# Substitutions in a nanobody against an actinomycete VOC domain protein

The surface covered by the nanobody (VHH) on its target, a VOC domain-containing protein from Actinomycetes, was made of helix, strand and the adjoining loops. It combined a patch of leucine, phenylalanine, proline and alanine side chains with a neighboring loop that carried a threonine and an aspartate.

Target sequence: MTPLNLIVLYVADIDSSRNFYAALGLPFTQEKHGAGPIHYSTELPGGAVLELYPRGGSASSRARLGFTVTDLPAAIAALQEVTPGALLRAPADLAYGHVAVVKDPDGNKIELVAA

Starting nanobody sequence: QVQLQESGGGLVQAGGSLRLSCAASGRTFSTYAMGWFRQAPGKEREFVATVSQTGGYTVYADFVKGRFTLSRDNAKNMVYLQMNSLKPEDTAVYYCGATRSLLSLSLRGYYAYWGQGTQVTVSS

The predicted pose of the binder on its target:
Amino acid sequence: MTPLNLIVLYVADIDSSRNFYAALGLPFTQEKHGAGPIHYSTELPGGAVLELYPRGGSASSRARLGFTVTDLPAAIAALQEVTPGALLRAPADLAYGHVAVVKDPDGNKIELVAA
Amino acid sequence: QVQLQESGGGLVQAGGSLRLSCAASGRTFSTYAMGWFRQAPGKEREFVATVSQTGGYTVYADFVKGRFTLSRDNAKNMVYLQMNSLKPEDTAVYYCGATRSLLSLSLRGYYAYWGQGTQVTVSS
């Protein structure tokens, strides 16, 4: 088995992105490795690490991430409190679950699937 | 921040019932998933049951499924654990815990706030 163990997003503002993803209850740590930039790191359930790095003059990472969430209305409320206007598609029943779509501060679509 | 206070523990015969309560102080109770963990002597604190922020999702550990019922009342800032069909192996200190996690309800490391615990003793 070869599990995913690391996701790095290059983002416009690491504080805004940290606040967005932390609203799901993730505990971020600020890190710096040698001469590299200050960034944020958190461990997801299951052990994968999510890191948020400054994009600098480059384009932001483009990704579509999905999270199974334990309370879909509460997740939407928490994310919108931190990032107003984050909700793109209200919860709906789809073939694979009860799903909402939000956007992170860089405009990446994030699927939230009710547990 | 939230402060948690458990009550309802005690001594009960095997097969009996107890209802544990957890009172939470603070304005943001509805932003926390609320759960119970327990710790027997010489063992690590283990997950029992947690109910999500709105009450829409509840997870129970396999060893208590069918015997325990968890509910929350966000208007009163209360969490209740109804424990039926108690067994001697349920003997432990029961802790109320709170987490803002929306990704996992059973991982102890996500719980930032704990009560002082209430002793449950089940005799044969």

All structures and effects on binding described here were computed, not measured. Residues are numbered sequentially along each chain, without an antibody numbering scheme.

In the starting model, the binder's CDR2 gathered around target Asp71, with hydrogen bonds from Ser52, Gln53 and Thr54, while its Tyr57 lay against target Thr70 and Ala115. CDR3 covered the nonpolar patch, including target Leu24, Leu26, Pro45 and Phe67. Each variant was made from the best design so far, called the working design, and compared with it.

Variant 1. Leu105Tyr was predicted to be very harmful. In CDR3, Leu105 had rested against target Thr70. With tyrosine there, the complex could not be modelled with confidence, so no new contacts could be assigned. The longer, rigid ring may have fitted poorly where a branched aliphatic chain had sat. The starting sequence remained the working design.

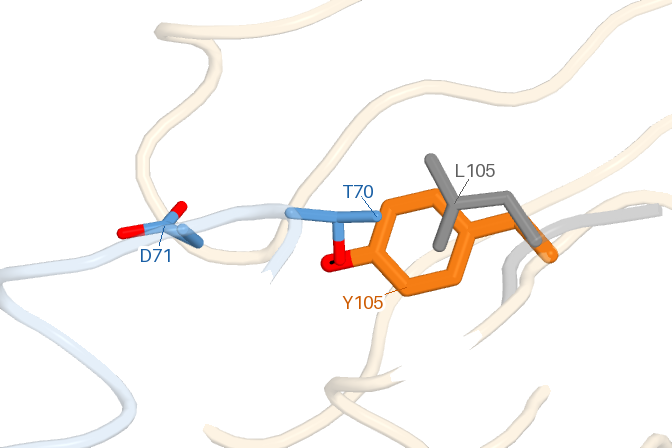
Leu105Tyr beside target Thr70 and Asp71, with the old side chain in gray, the new one in orange and target residues in blue. Here and below, any dashes link polar atoms that lie close in one sampled model; only those that persist from model to model count as bonds in the text.

Variant 2. Leu102Val + Leu107Thr, both in CDR3, improved predicted binding. Leu102 had formed backbone hydrogen bonds with target Leu24 and Thr70 and nestled against Leu24, Ala74 and Ala75. Valine preserved all of this and also touched target Val69. Leu107 had leaned on target Pro45, whereas threonine found no lasting partner. A compact side chain at 102 or less exposed nonpolar surface at 107 might have helped, but the pair did not show which. Both substitutions entered the working design.

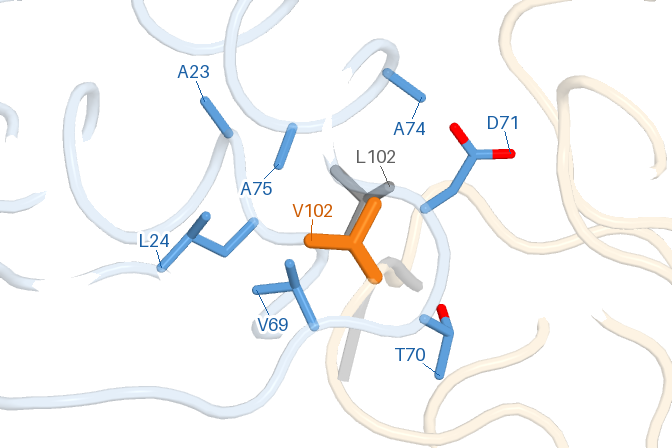
Leu102Val among target Leu24, Val69, Thr70, Ala74 and Ala75.

Variant 3. For Arg100Gly + Leu105Phe, the predicted effect was strongly negative. Binder Arg100 had only grazed target Leu24 and Gly25, and Leu105 had met Thr70. The variant had no reliable binding geometry. As with tyrosine, an aromatic ring may have been unsuitable at 105, although glycine at 100 could also have loosened CDR3. Neither substitution was kept.

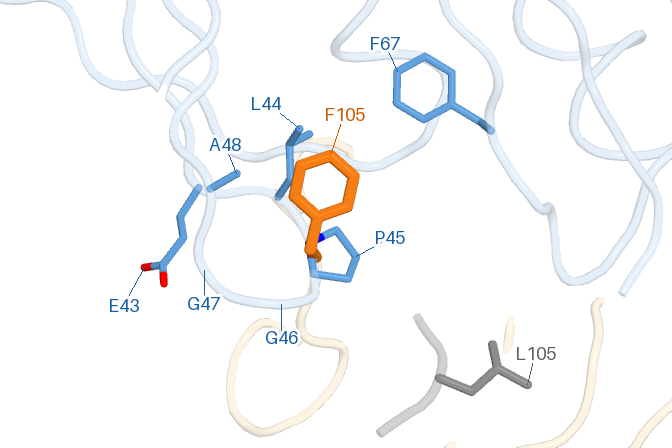
Leu105Phe, laid onto the earlier design's pose, with target Glu43, Leu44, Pro45 and Phe67.

Variant 4. Ser101Asn + Val102Ile was predicted to bind much worse. Binder Ser101 had brushed target Leu24, Gly25 and Thr70, right beside the backbone hydrogen bonds of Val102. Both replacements added bulk to this closely approaching stretch, and the placement of the nanobody became uncertain. Crowding was plausible but could not be pinned on either residue. The pair was dropped.

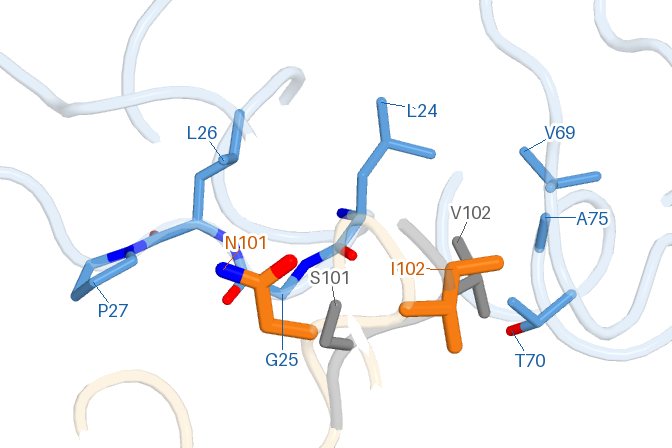
Ser101Asn + Val102Ile, laid onto the earlier design's pose, near target Leu24, Gly25, Val69, Thr70 and Ala75.

Variant 5. Ser101Trp was far inferior by the score. The serine's faint contacts with target Leu24, Gly25 and Thr70 gave way to a model with no dependable interface. Since this was the only substitution, light contact evidently did not guarantee room for a large ring. Serine was retained.

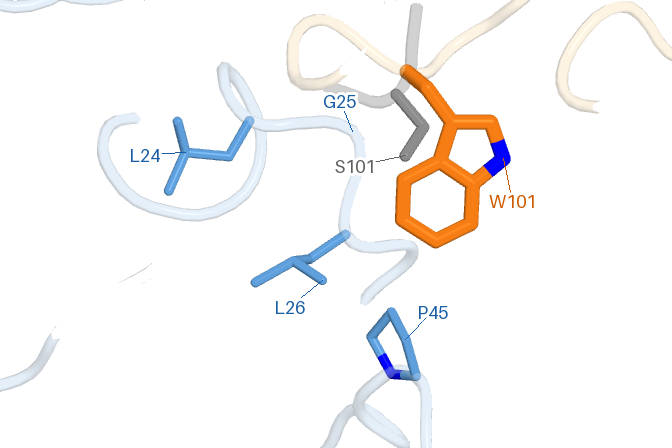
Ser101Trp with target Leu24, Gly25, Leu26 and Pro45.

Variant 6. Ser52Ile sharply reduced predicted binding. This CDR2 serine had both touched and hydrogen-bonded to target Asp71, and with isoleucine no convincing complex emerged. Isoleucine has no hydroxyl and would put a larger hydrocarbon group beside the carboxylate, which probably explained the loss. The working design stayed as it was.

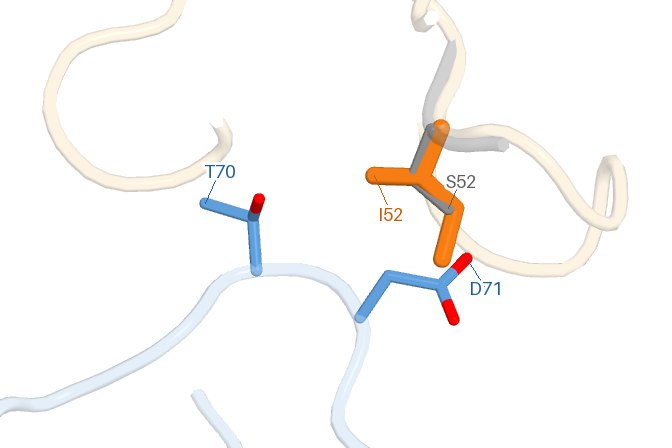
Ser52Ile, laid onto the earlier design's pose, beside target Thr70 and Asp71.

Variant 7. Gln53Arg + Arg100Trp was predicted to be strongly harmful. Binder Gln53 had bonded to target Asp71 through its backbone and lain against Ala74, while Arg100 had skimmed Leu24 and Gly25. The new model was too uncertain to read. Any attraction between the introduced arginine and Asp71 was apparently not enough, and either large side chain could have been at fault. Both were set aside.

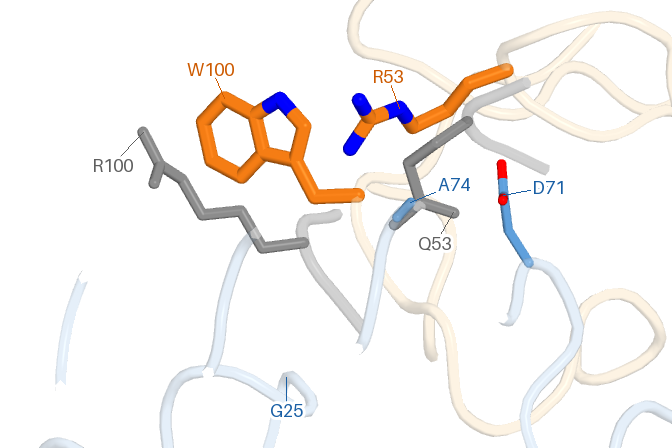
Gln53Arg + Arg100Trp with target Gly25, Asp71 and Ala74.

Variant 8. Gly55Thr was predicted to be helpful. The CDR2 glycine had scarcely reached target Asp71. Threonine made a backbone hydrogen bond to it and settled against both Asp71 and Pro73, while neighboring binder Thr54 gave up its packing on Asp71. A small branched side chain seemed to extend the contact surface to the proline, and may also have steadied the loop. This variant became the working design.

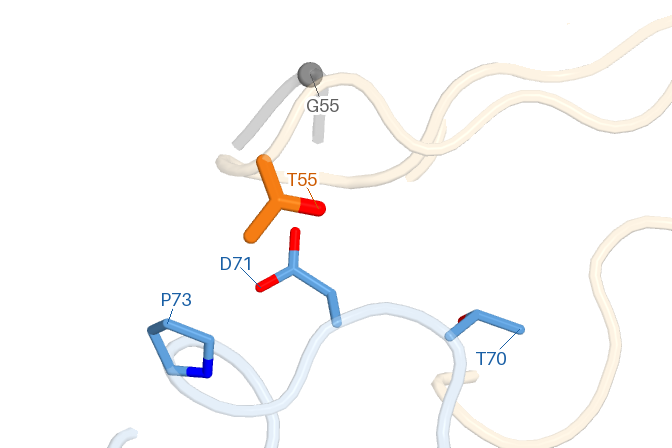
Gly55Thr beside target Thr70, Asp71 and Pro73.

Variant 9. With Val102Leu, predicted binding was essentially unchanged. The restored leucine lost the contact with target Val69 but kept those with Leu24, Ala74 and Ala75, along with the backbone hydrogen bonds. Either aliphatic residue thus appeared to suit the site. This hinted that the gain in variant 2 owed more to Leu107Thr, though CDR2 had changed in the meantime. Valine stayed.

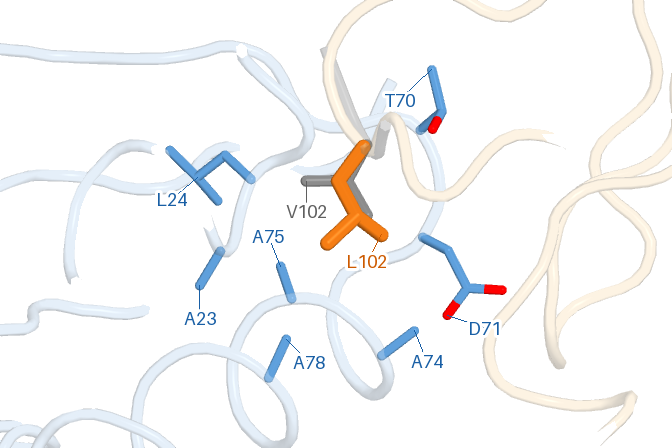
Val102Leu among target Leu24, Thr70, Ala74, Ala75 and Ala78.

Variant 10. Ser101Tyr + Leu103Ile was predicted to bind far worse. Tyrosine packed against target Gly25, which the serine had only brushed. Binder Leu103 had reached target Leu24, Leu26, Pro45 and Phe67, but isoleucine held only Leu24 and Pro45. Binder Tyr110 also lost its contact with Pro45 and its hydrogen bond to the backbone of target Glu43. The ring at 101, the earlier branching at 103, or both may have unseated CDR3 from the nonpolar patch. The pair was not carried forward.

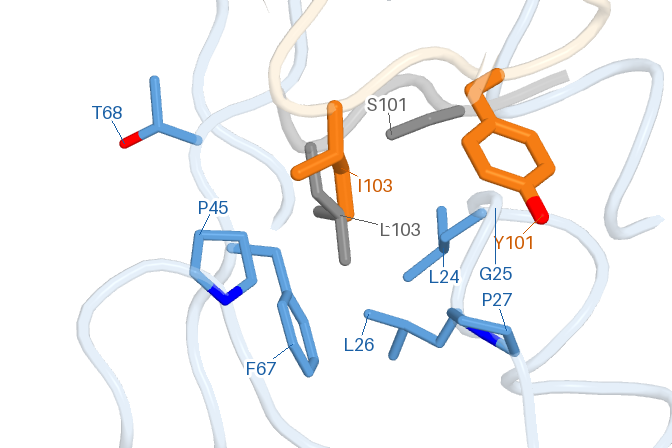
Ser101Tyr + Leu103Ile with target Leu24, Gly25, Leu26, Pro45 and Phe67.

Variant 11. The predicted effect of Thr55Gly + Leu103Met was negative. Glycine gave up the hydrogen bond to target Asp71 and the contact with Pro73, although binder Thr54 packed on Asp71 again. Methionine reached the same target residues as Leu103, but binder Tyr110 slipped off Pro45. Undoing the gain from variant 8 could have accounted for the decline, so the effect of methionine itself stayed unresolved. Thr55 and Leu103 were retained.

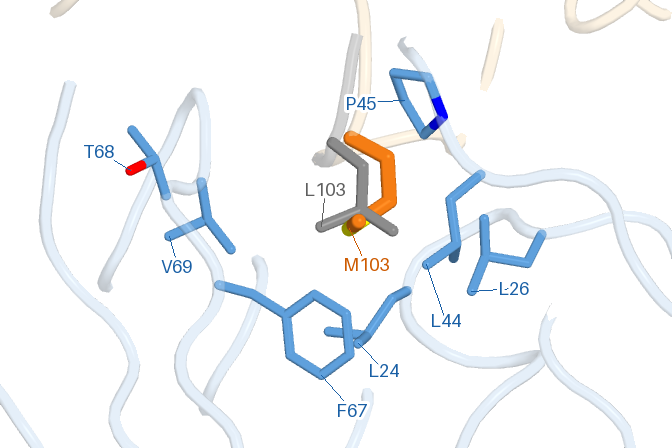
Leu103Met among target Leu24, Leu26, Pro45 and Phe67.

Variant 12. Val102Met + Ser104Lys greatly reduced predicted binding. Methionine kept the backbone-to-backbone hydrogen bonds and the contacts with target Ala74 and Ala75, but lost its packing on Leu24 and Val69 and a further hydrogen bond to Thr70. Lysine lay against target Pro45, as Ser104 had. The unbranched methionine may have filled its site less well than valine or leucine, and a charge beside the nonpolar patch may have added a cost. Neither was adopted.

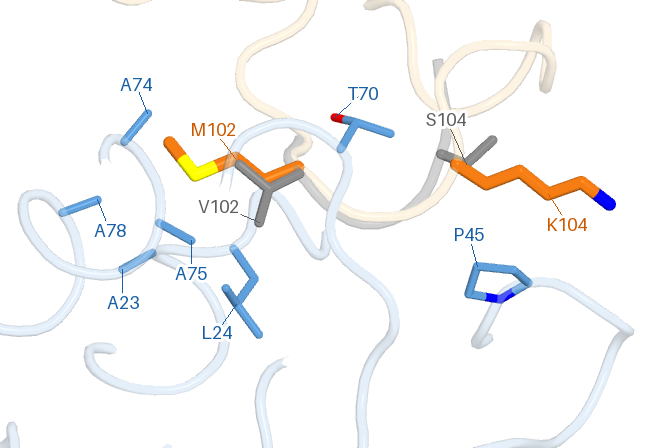
Val102Met + Ser104Lys with target Leu24, Pro45, Thr70, Ala74 and Ala75.

Variant 13. Leu103Phe was markedly inferior by the score. Like leucine, the ring touched target Leu24, Leu26, Pro45 and Phe67, and the only contact lost was between binder Val102 and target Ala74. The contacts did not explain so large a drop, though the bulkier ring may have nudged the loop out of place. Leucine remained.

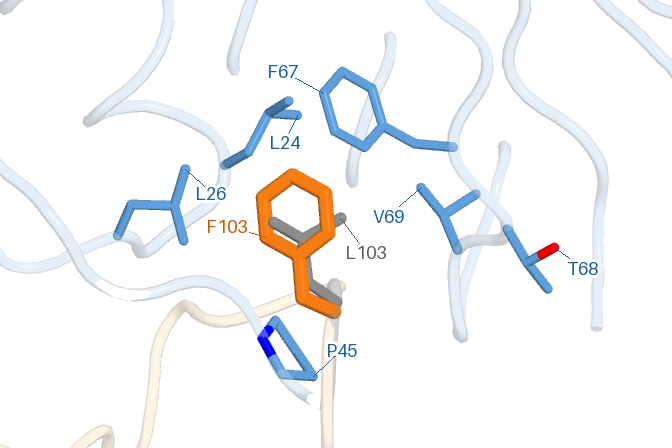
Leu103Phe among target Leu24, Leu26, Pro45 and Phe67.

Variant 14. Gln53Asp was predicted to be highly harmful. In the working design, Gln53 lay against target Asp71 and Ala74 and hydrogen-bonded to Asp71 through its backbone. Aspartate left the complex without a trustworthy arrangement. Repulsion between neighboring carboxylates was a likely contributor, as was the shorter reach toward Ala74. Glutamine was kept.

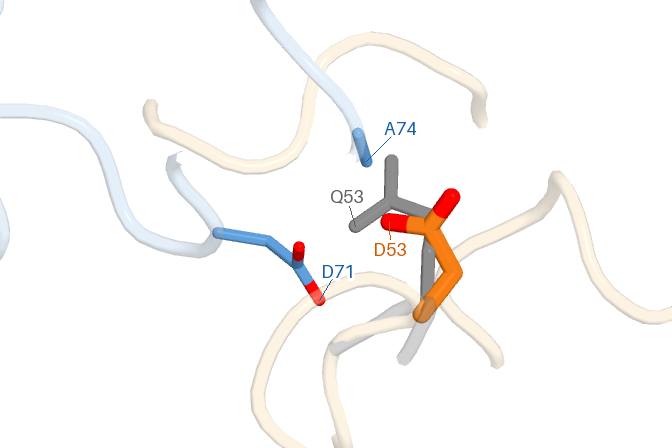
Gln53Asp, laid onto the earlier design's pose, beside target Asp71 and Ala74.

Variant 15. With Ser101Arg, the nanobody was predicted to bind much worse. In place of the serine's glancing approach to target Leu24, Gly25 and Thr70, no interface could be confidently assigned. A flexible, charged side chain had now fared as poorly as tryptophan, suggesting that size was the shared problem. The substitution was discarded.

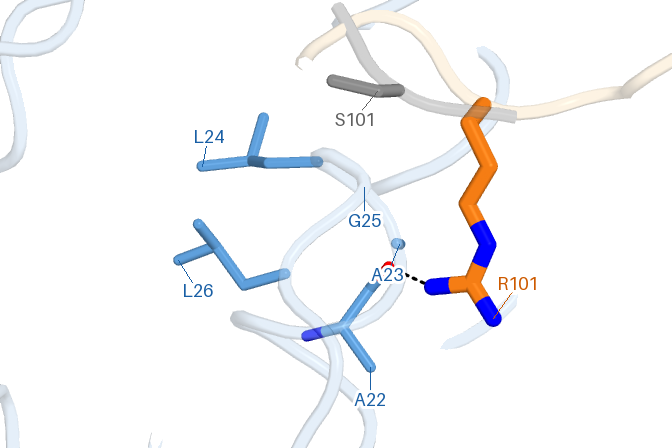
Ser101Arg near target Ala23, Leu24, Gly25 and Leu26.

Variant 16. Gln53His + Ser101Leu had a strongly negative predicted effect. It replaced the binder residues lying against target Asp71 and Ala74 and near Leu24, Gly25 and Thr70, and the resulting model was unreliable. Leucine fitted the pattern of poor results with larger residues at 101, so histidine could not be judged separately. The working design was unchanged.

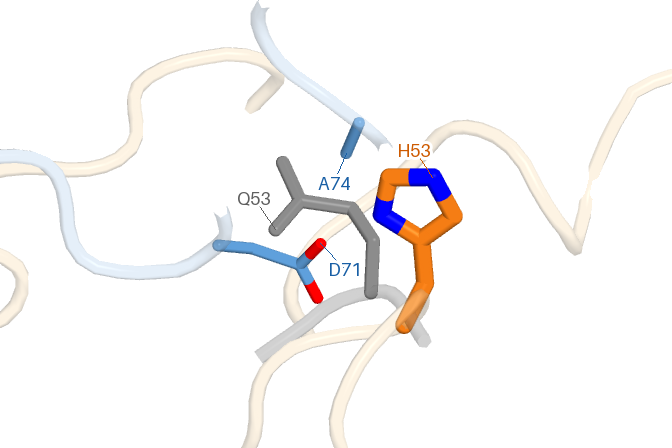
Gln53His, laid onto the earlier design's pose, beside target Asp71 and Ala74.

The best design overall was variant 8, carrying Gly55Thr + Leu102Val + Leu107Thr. It was predicted to bind far better than the starting nanobody, and its interface was modelled with confidence.

Final nanobody sequence: QVQLQESGGGLVQAGGSLRLSCAASGRTFSTYAMGWFRQAPGKEREFVATVSQTTGYTVYADFVKGRFTLSRDNAKNMVYLQMNSLKPEDTAVYYCGATRSVLSLSTRGYYAYWGQGTQVTVSS

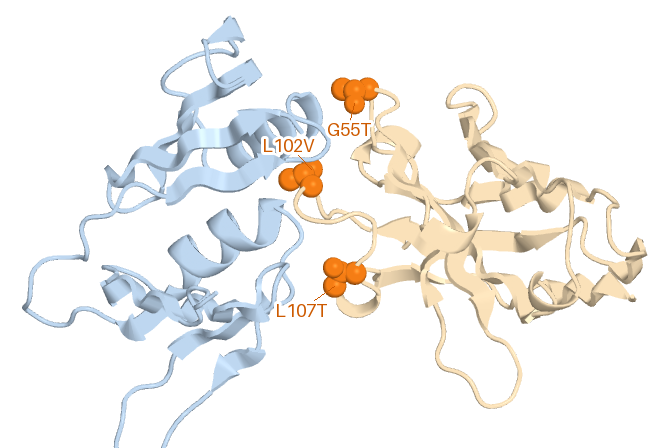
The whole final complex, with the target in pale blue, the binder in pale orange and side chains that differ from the start as orange spheres.

Against this target, the predictions favored a neutral, polar CDR2 wrapped around target Asp71. The binder's Ser52 and Thr54 supplied hydrogen bonds, Gln53 added a backbone bond and reached Ala74, and Thr55 extended the contact to Pro73. Binder Tyr57 covered target Thr70 and Ala115.

In CDR3, they favored a small serine at 101, followed by valine or leucine at 102, whose backbone paired with target Leu24 and Thr70. Leucine was preferred at 103, against target Leu24, Leu26, Pro45 and Phe67, and at 105, against Thr70. Binder Ser104 and Tyr110 rested on target Pro45, and the tyrosine also met Leu26, Pro27 and the backbone of Glu43. Position 107 needed no steady target contact.

The clearest things to avoid were a bulky nonpolar residue at 52, an acid at 53, large side chains at 101 and aromatic rings at 103 or 105. Replacements at 100 and 104, isoleucine or methionine at 102 and 103, and arginine or histidine at 53 appeared only in poorly performing pairs, so their individual effects remained uncertain.